# Fitting a minibinder to an anti-sigma factor antagonist

This site on an anti-sigma factor antagonist from Betaproteobacteria mixes two kinds of chemistry. Its largely helical surface presents leucine, isoleucine, methionine and phenylalanine side chains among lysines and arginines. A binder has to cover the nonpolar surface while leaving those charged groups with water or polar partners.

Target sequence: MSFEHYSSDEQGARLVSLKGRIDSATASAFEQAVQDLFATPGARALLDFAAVDYISSAGLRVVLMAAKRAKQAQGRLLLCSLPQHVREVFEISGFLKIIDSVTDRNEGFRQLAA

Starting 72-residue minibinder: MPRRRRLSERELEEAYEFVRRYGKRLGIRPEILEWAVELGWTLEEIKELIKRQSRRLRRAVERIEREMRRRR

A model of the two together, with the target as the first chain:
Amino acid sequence: MSFEHYSSDEQGARLVSLKGRIDSATASAFEQAVQDLFATPGARALLDFAAVDYISSAGLRVVLMAAKRAKQAQGRLLLCSLPQHVREVFEISGFLKIIDSVTDRNEGFRQLAA
Amino acid sequence: MPRRRRLSERELEEAYEFVRRYGKRLGIRPEILEWAVELGWTLEEIKELIKRQSRRLRRAVERIEREMRRRR
Repeated sequence: MSFEHYSSDEQGARLVSLKGRIDSATASAFEQAVQDLFATPGARALLDFAAVDYISSAGLRVVLMAAKRAKQAQGRLLLCSLPQHVREVFEISGFLKIIDSVTDRNEGFRQLAA
Repeated sequence: MPRRRRLSERELEEAYEFVRRYGKRLGIRPEILEWAVELGWTLEEIKELIKRQSRRLRRAVERIEREMRRRR
């Protein structure tokens, strides 16, 4: 039922570590966690889903909003560490055909550095 | 560099036509693309992101672009 997030600046990017459930009840908190990631032009961010138990359509929409803000700011957004049950939601919907993901944090930082 | 503007009615119509007619061929549920359009994504932005995912998807989008040109 709960959702938590933690942010840090690492290797020139903002890492946002997500935990718990992302559903209609918590989507506003998720949106708040990501709404300012691209306030600075050229910002780079990595969303880490390793501890996410569940994501609903409301959560997917928040990711789309963040990705659009990244594009507008000429920044970059990557998702990483998608657990299999979350990844399946993204794959069934075709979400990963318009949103970039990588296996883990290290790959994410490497690609954001390129 | 020209500034981006809000989508015109024509641009929105083109984006929604792409979503309705071609989204499923690319394996993308229509609501995902509809949300992207509602959030201000342009059709060109959507195509760019799909093309980057794989060579197969790039070719699929390019085929669709040729079909759309023939219809117009």

Each step mutates the working design, the best one so far, and is compared with it. All structures and binding changes here are computed, with no measurement to confirm them.

## 1. E38Q

Binder E38, in helix 2, forms a salt bridge with target R61. With glutamine in its place, predicted affinity rises, and E38Q enters the working design.

Q38 hydrogen-bonds to target R61, and binder W35 gains a contact with target L60. A neutral amide may suit this spot because it engages the arginine while shedding water more cheaply than a carboxylate.

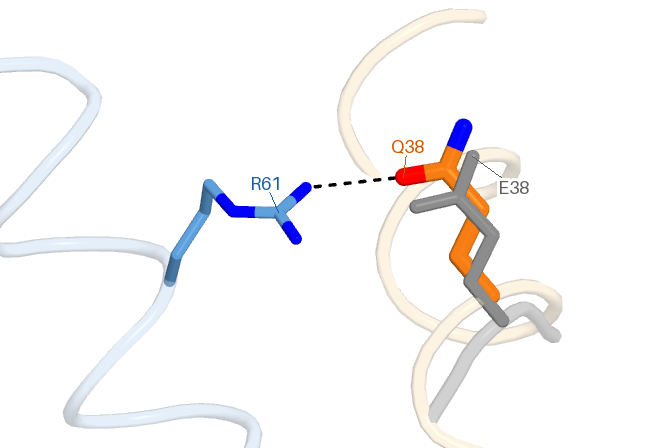
E38Q beside target R61, with the old side chain in gray, the new one in orange and the target in blue. Each close-up shows one of several predicted models, with close polar atoms joined by dashes; only those that persist from model to model count as bonds in the text.

## 2. L57Y

In helix 4, binder L57 rests against target K97. The tyrosine variant ranks lower, so leucine stays.

Y57 keeps the contact and adds a hydrogen bond to target K97, while binder W41 and Q53 gain hydrogen bonds to the target backbone. However, binder L26 loses its backbone hydrogen bond to target K97, and binder I32 and W41 part from target I98 and K71, respectively. The new polar bonds apparently do not repay these losses.

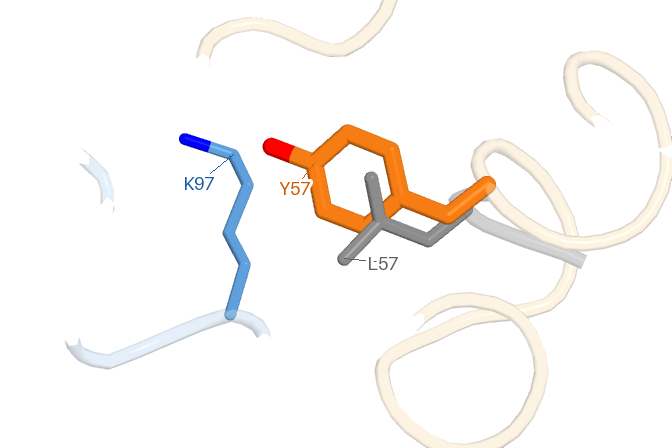
L57Y beside target K97.

## 3. L57I

The same leucine, lying against target K97, becomes its isomer isoleucine. Predicted affinity falls sharply, and the mutation is dropped.

I57 still touches target K97, so the contacts do not explain the loss. Branching next to the backbone may fit this helical position poorly.

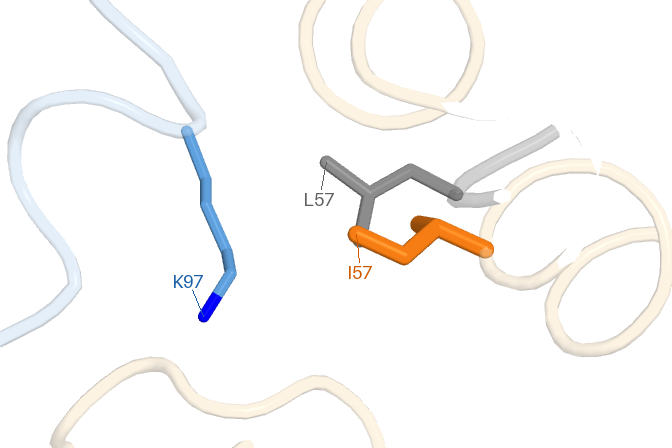
L57I beside target K97.

## 4. W41F

Binder W41, in the loop between helices 2 and 3, lies against target A67, K68 and K71. Phenylalanine is favored by the calculation and is carried forward.

F41 keeps target A67 and K68 but gives up K71, and binder W35 loses its contact with target R61. Since no contact is added, the reason is unclear. A single ring may simply settle into this space more easily than the broad indole.

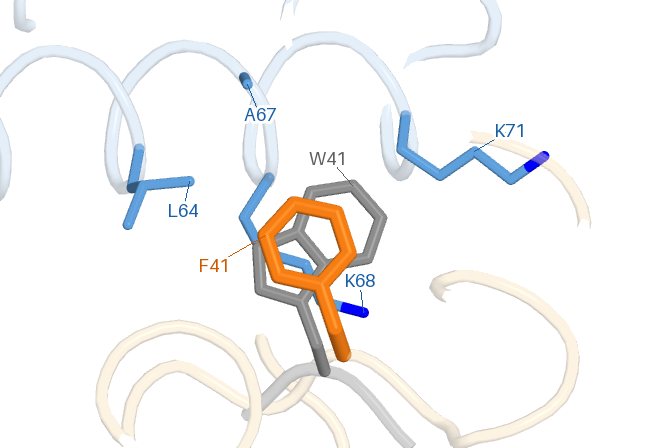
W41F among target L64, A67, K68 and K71.

## 5. F41L and L57M

Binder F41, touching target A67 and K68, becomes leucine, while binder L57, against target K97, becomes methionine. The pair ranks far lower, and neither is kept.

L41 reaches only target K68, and M57 still meets target K97. Binder L39 gains a backbone hydrogen bond to target K68, and binder W35 regains target R61. Against that, target K68 loses its bond to the binder G40 backbone and its salt bridge with binder E45, and target K97 loses its bond to the binder G27 backbone. Disruption around both lysines is a plausible cause, but the two mutations' shares cannot be separated.

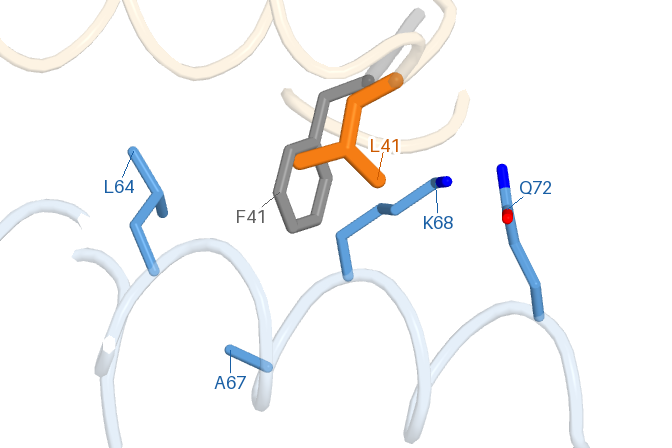
F41L among target L64, A67, K68 and Q72.

## 6. G27Y

Binder G27, in the loop after helix 1, hydrogen-bonds through its backbone to target K97. Tyrosine here is predicted to be strongly deleterious, and glycine remains.

The variant cannot be placed reliably on the target, so its contacts are unknown. Glycine allows backbone angles that other residues resist, and the loop may need such a turn or lack room for a ring.

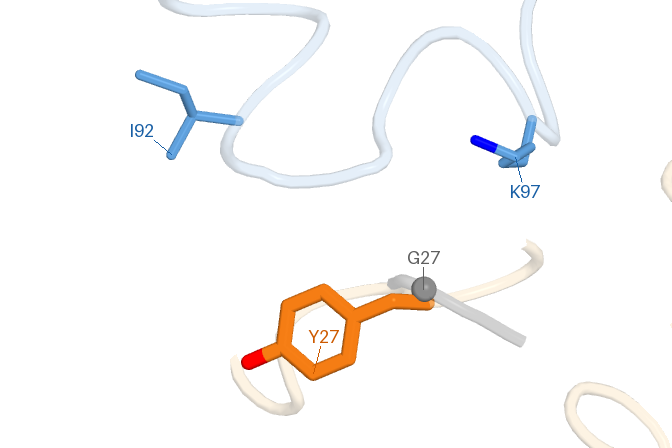
G27Y near target I92 and K97.

## 7. I28Q and I32V

Binder I28, a loop residue touching target K97, becomes glutamine. Binder I32, which sits in helix 2 against target S93, F95 and I98, shortens to valine. Predicted affinity is much lower, and both isoleucines stay.

No dependable model of the complex emerges. Both mutations remove nonpolar surface, which could loosen the interface or the binder's own fold, though either one might account for most of the loss.

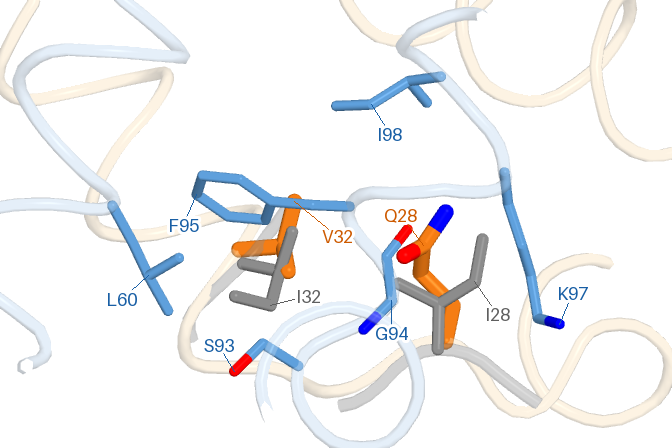
I28Q and I32V with target L60, S93, G94, F95, K97 and I98.

## 8. W35M and L49M

Methionine replaces both binder W35, which touches target S57, L60 and L64 from helix 2, and binder L49, which touches target I98 from helix 3. The variant ranks higher and becomes the working design.

M35 lies against target R61 and L64, leaving S57 and L60. M49 keeps target I98 and also reaches K71, while binder F41 gains target L64. Flexible, nonpolar chains may conform well to the hydrophobic residues and the hydrocarbon stems of the basic ones. The gain belongs to the pair, since neither mutation is tested alone.

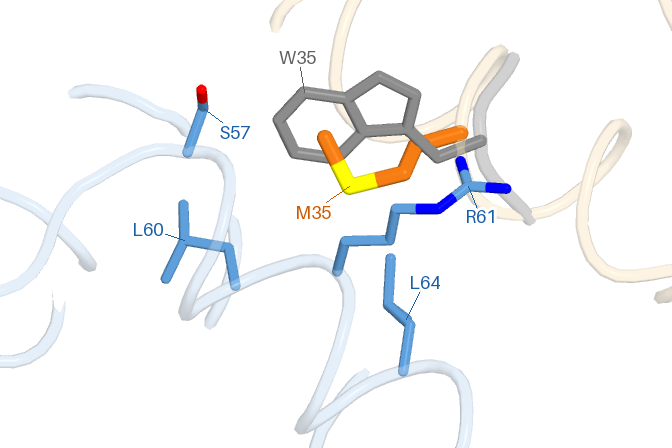
W35M among target S57, L60, R61 and L64.

## 9. L39Y

Binder L39, at the end of helix 2, nestles among target R61, L64 and M65. The calculation disfavors tyrosine, so leucine is retained.

Y39 keeps target R61 and M65 but loses L64, and binder Q38 no longer hydrogen-bonds to target R61. The longer, flat ring probably fits poorly where leucine sits and disturbs its neighbor.

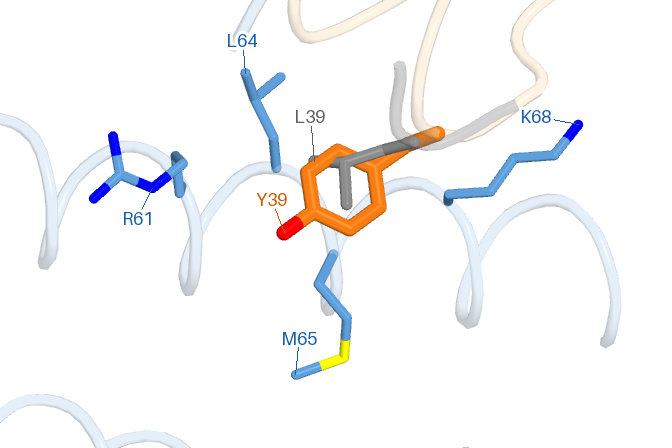
L39Y among target R61, L64, M65 and K68.

## 10. A36R and E48W

Binder A36 in helix 2, which only grazes target L64, becomes arginine. Binder E48 in helix 3, salt-bridged to target K71, becomes tryptophan. Predicted affinity falls steeply, and both mutations are discarded.

The modelled arrangement is too uncertain to yield contacts. Arginine may crowd a space sized for alanine, or tryptophan may be too bulky beside the lysine; this step cannot distinguish the two.

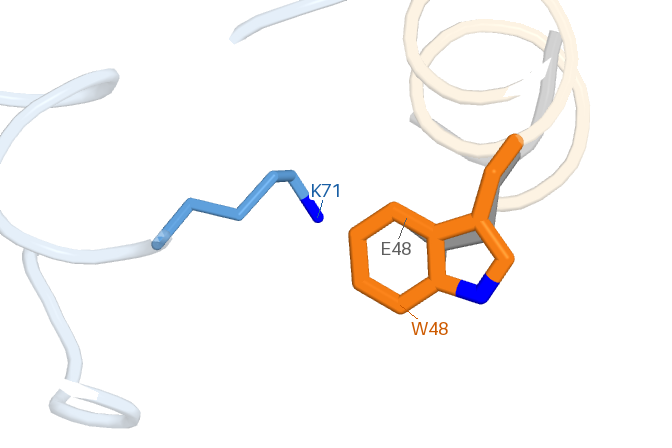
E48W near target K71, with the variant overlaid on the working design's pose.

## 11. R29F

Binder R29, in the loop before helix 2, touches target S93 and shares a backbone-to-backbone hydrogen bond with it. Phenylalanine is predicted to be neutral and is not adopted.

F29 preserves both interactions and adds target I92, while binder I28 picks up target G94. The main-chain bond, available to either residue, may matter more here than the side chain.

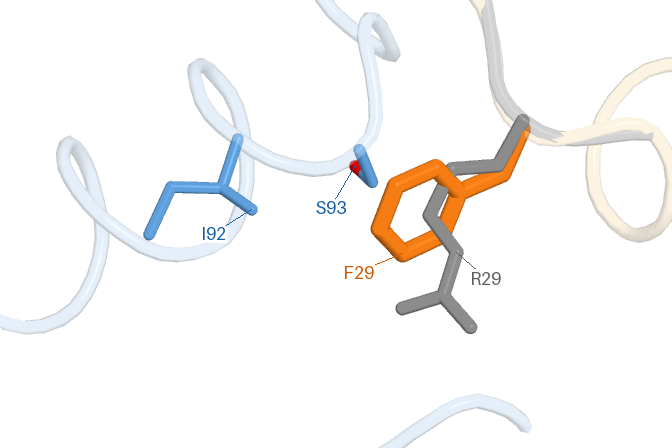
R29F beside target I92 and S93.

## 12. R29F and R63E

The mutation of binder R29, next to target S93, now comes with a charge reversal at binder R63, a helix 4 residue with no lasting target contact. Predicted affinity is about the same, and the working design stands.

F29 again meets target I92 and S93 with its backbone bond intact, and binder I28 meets target G94. E63 makes no consistent contact, which probably explains why its charge matters little.

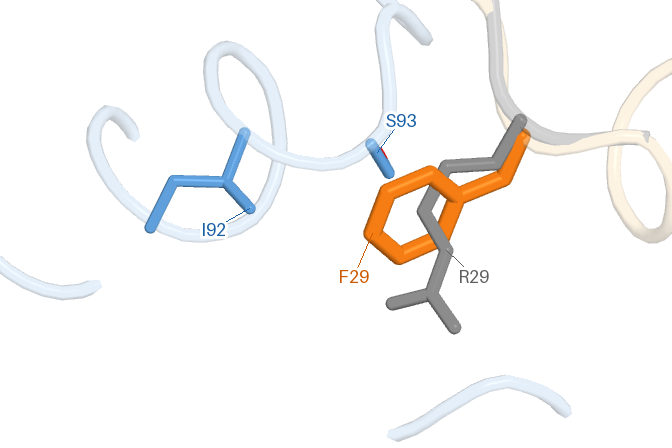
R29F, from the pair with R63E, beside target I92 and S93.

## 13. E31F

Binder E31, in helix 2, has no persistent contact with the target. The phenylalanine variant ranks about level, so glutamate stays.

F31 reaches target S57, L60 and S93, yet this extra coverage brings no predicted gain. Perhaps the benefit of touching leucine is offset by shielding polar serines from water.

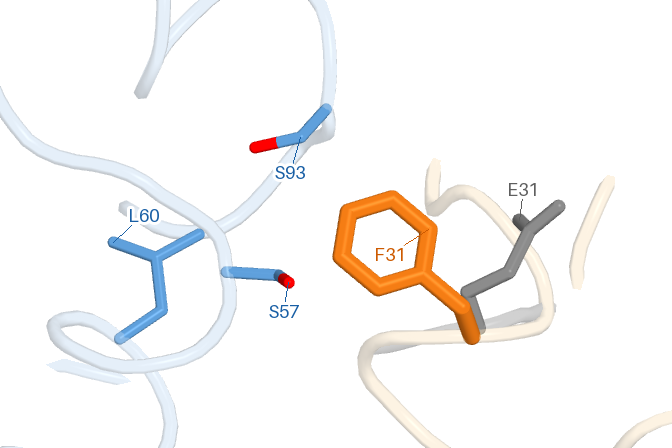
E31F among target S57, L60 and S93.

## 14. F41Y

This mutation adds a hydroxyl to binder F41, whose ring now contacts target L64, A67 and K68. Predicted affinity is essentially unchanged, and phenylalanine remains.

Y41 touches target L64 and K68 and hydrogen-bonds to their backbone, but loses A67. The new bonding may only just pay for burying the hydroxyl. Together with step 4, this suggests that a single aromatic ring suits the position.

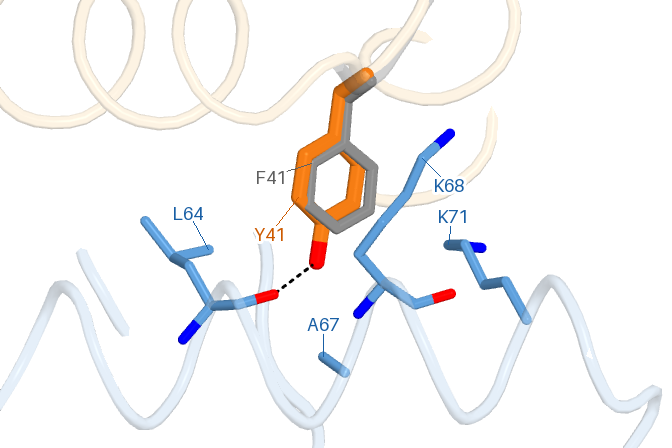
F41Y among target L64, A67, K68 and K71.

## 15. R5S and R29F

Binder R5, in the N-terminal loop and without a regular target partner, becomes serine, while binder R29, beside target S93, again becomes phenylalanine. The calculation neither favors nor disfavors the pair, and it is set aside.

S5 also finds no partner, and binder F29 and I28 repeat the contacts of step 11. The arginine at position 5 appears to contribute little.

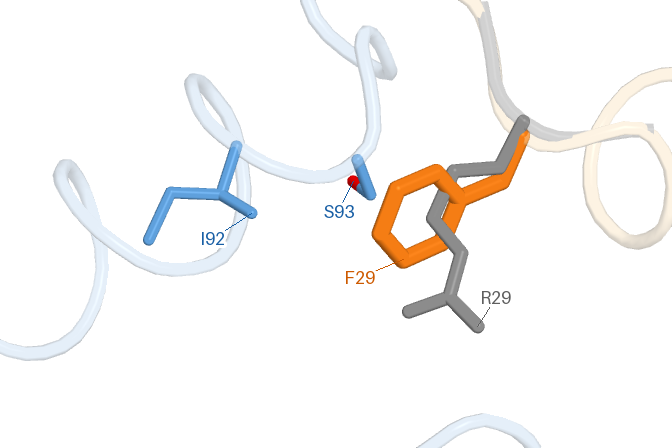
R29F, from the pair with R5S, beside target I92 and S93.

## 16. E31F and Q38E

Binder E31, which lacks a stable target contact, becomes phenylalanine, and binder Q38, hydrogen-bonded to target R61, reverts to glutamate. The combination is predicted to be neutral, leaving the working design unchanged.

F31 again covers target S57, L60 and S93, while E38 only brushes target R61 without restoring the salt bridge. Step 1 would suggest a cost for this reversion. F31 may offset it, or the mutations adopted since may have weakened the preference for glutamine.

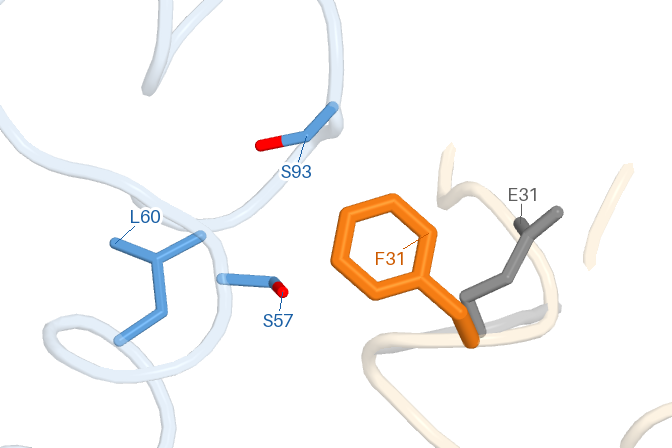
E31F, from the pair with Q38E, among target S57, L60 and S93.

## 17. E48Y

Tyrosine replaces binder E48, the salt-bridge partner of target K71. The variant ranks about the same and is not taken up.

Y48 makes only glancing contact with target K71, so the salt bridge appears dispensable. Its loss alone is therefore unlikely to explain step 10, which points toward A36R or something particular to tryptophan.

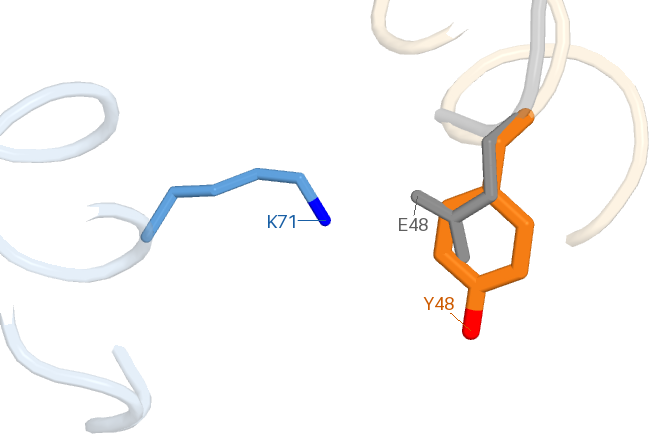
E48Y beside target K71.

## The resulting design

The best design overall is the one reached in step 8, carrying W35M, E38Q, W41F and L49M. Its predicted affinity is far higher than that of the starting design, and its interface is modelled with confidence.

Final sequence: MPRRRRLSERELEEAYEFVRRYGKRLGIRPEILEMAVQLGFTLEEIKEMIKRQSRRLRRAVERIEREMRRRR

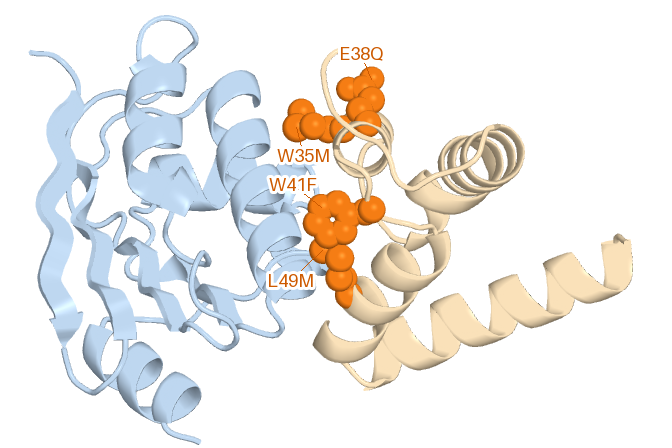
The whole final complex, with the target in pale blue, the binder in pale orange and the side chains that differ from the start as orange spheres.

## What this target wants from a binder

The predictions favor medium-sized nonpolar side chains over two neighboring patches. Binder M35, L39 and F41 surround target L64, while binder I32, M49 and I50 cover target I98. Position 41 does best with a single aromatic ring, and position 39 prefers leucine to tyrosine. The methionines at 35 and 49 are supported as a pair, and the isoleucines at 28 and 32 should not be replaced together with more polar or smaller residues without caution.

Much of the modelled polar recognition comes from the main chain: binder L26 and G27 bond to target K97, binder R29 to target S93, and binder G40 to target K68. Binder E45 and R52 add salt bridges to target K68 and D100, respectively, though neither is tested by mutation. Opposite target R61, a neutral glutamine at binder position 38 serves at least as well as glutamate.

The calculations argue against bulk at binder G27, against tyrosine or isoleucine at L57, and against combining A36R with E48W. Aromatic rings at binder positions 29, 31 and 48 are tolerated but bring no predicted gain. On this surface, the predictions favor a good fit in the nonpolar patches, with the backbone bonds to the lysines preserved, over extra contacts at the edges.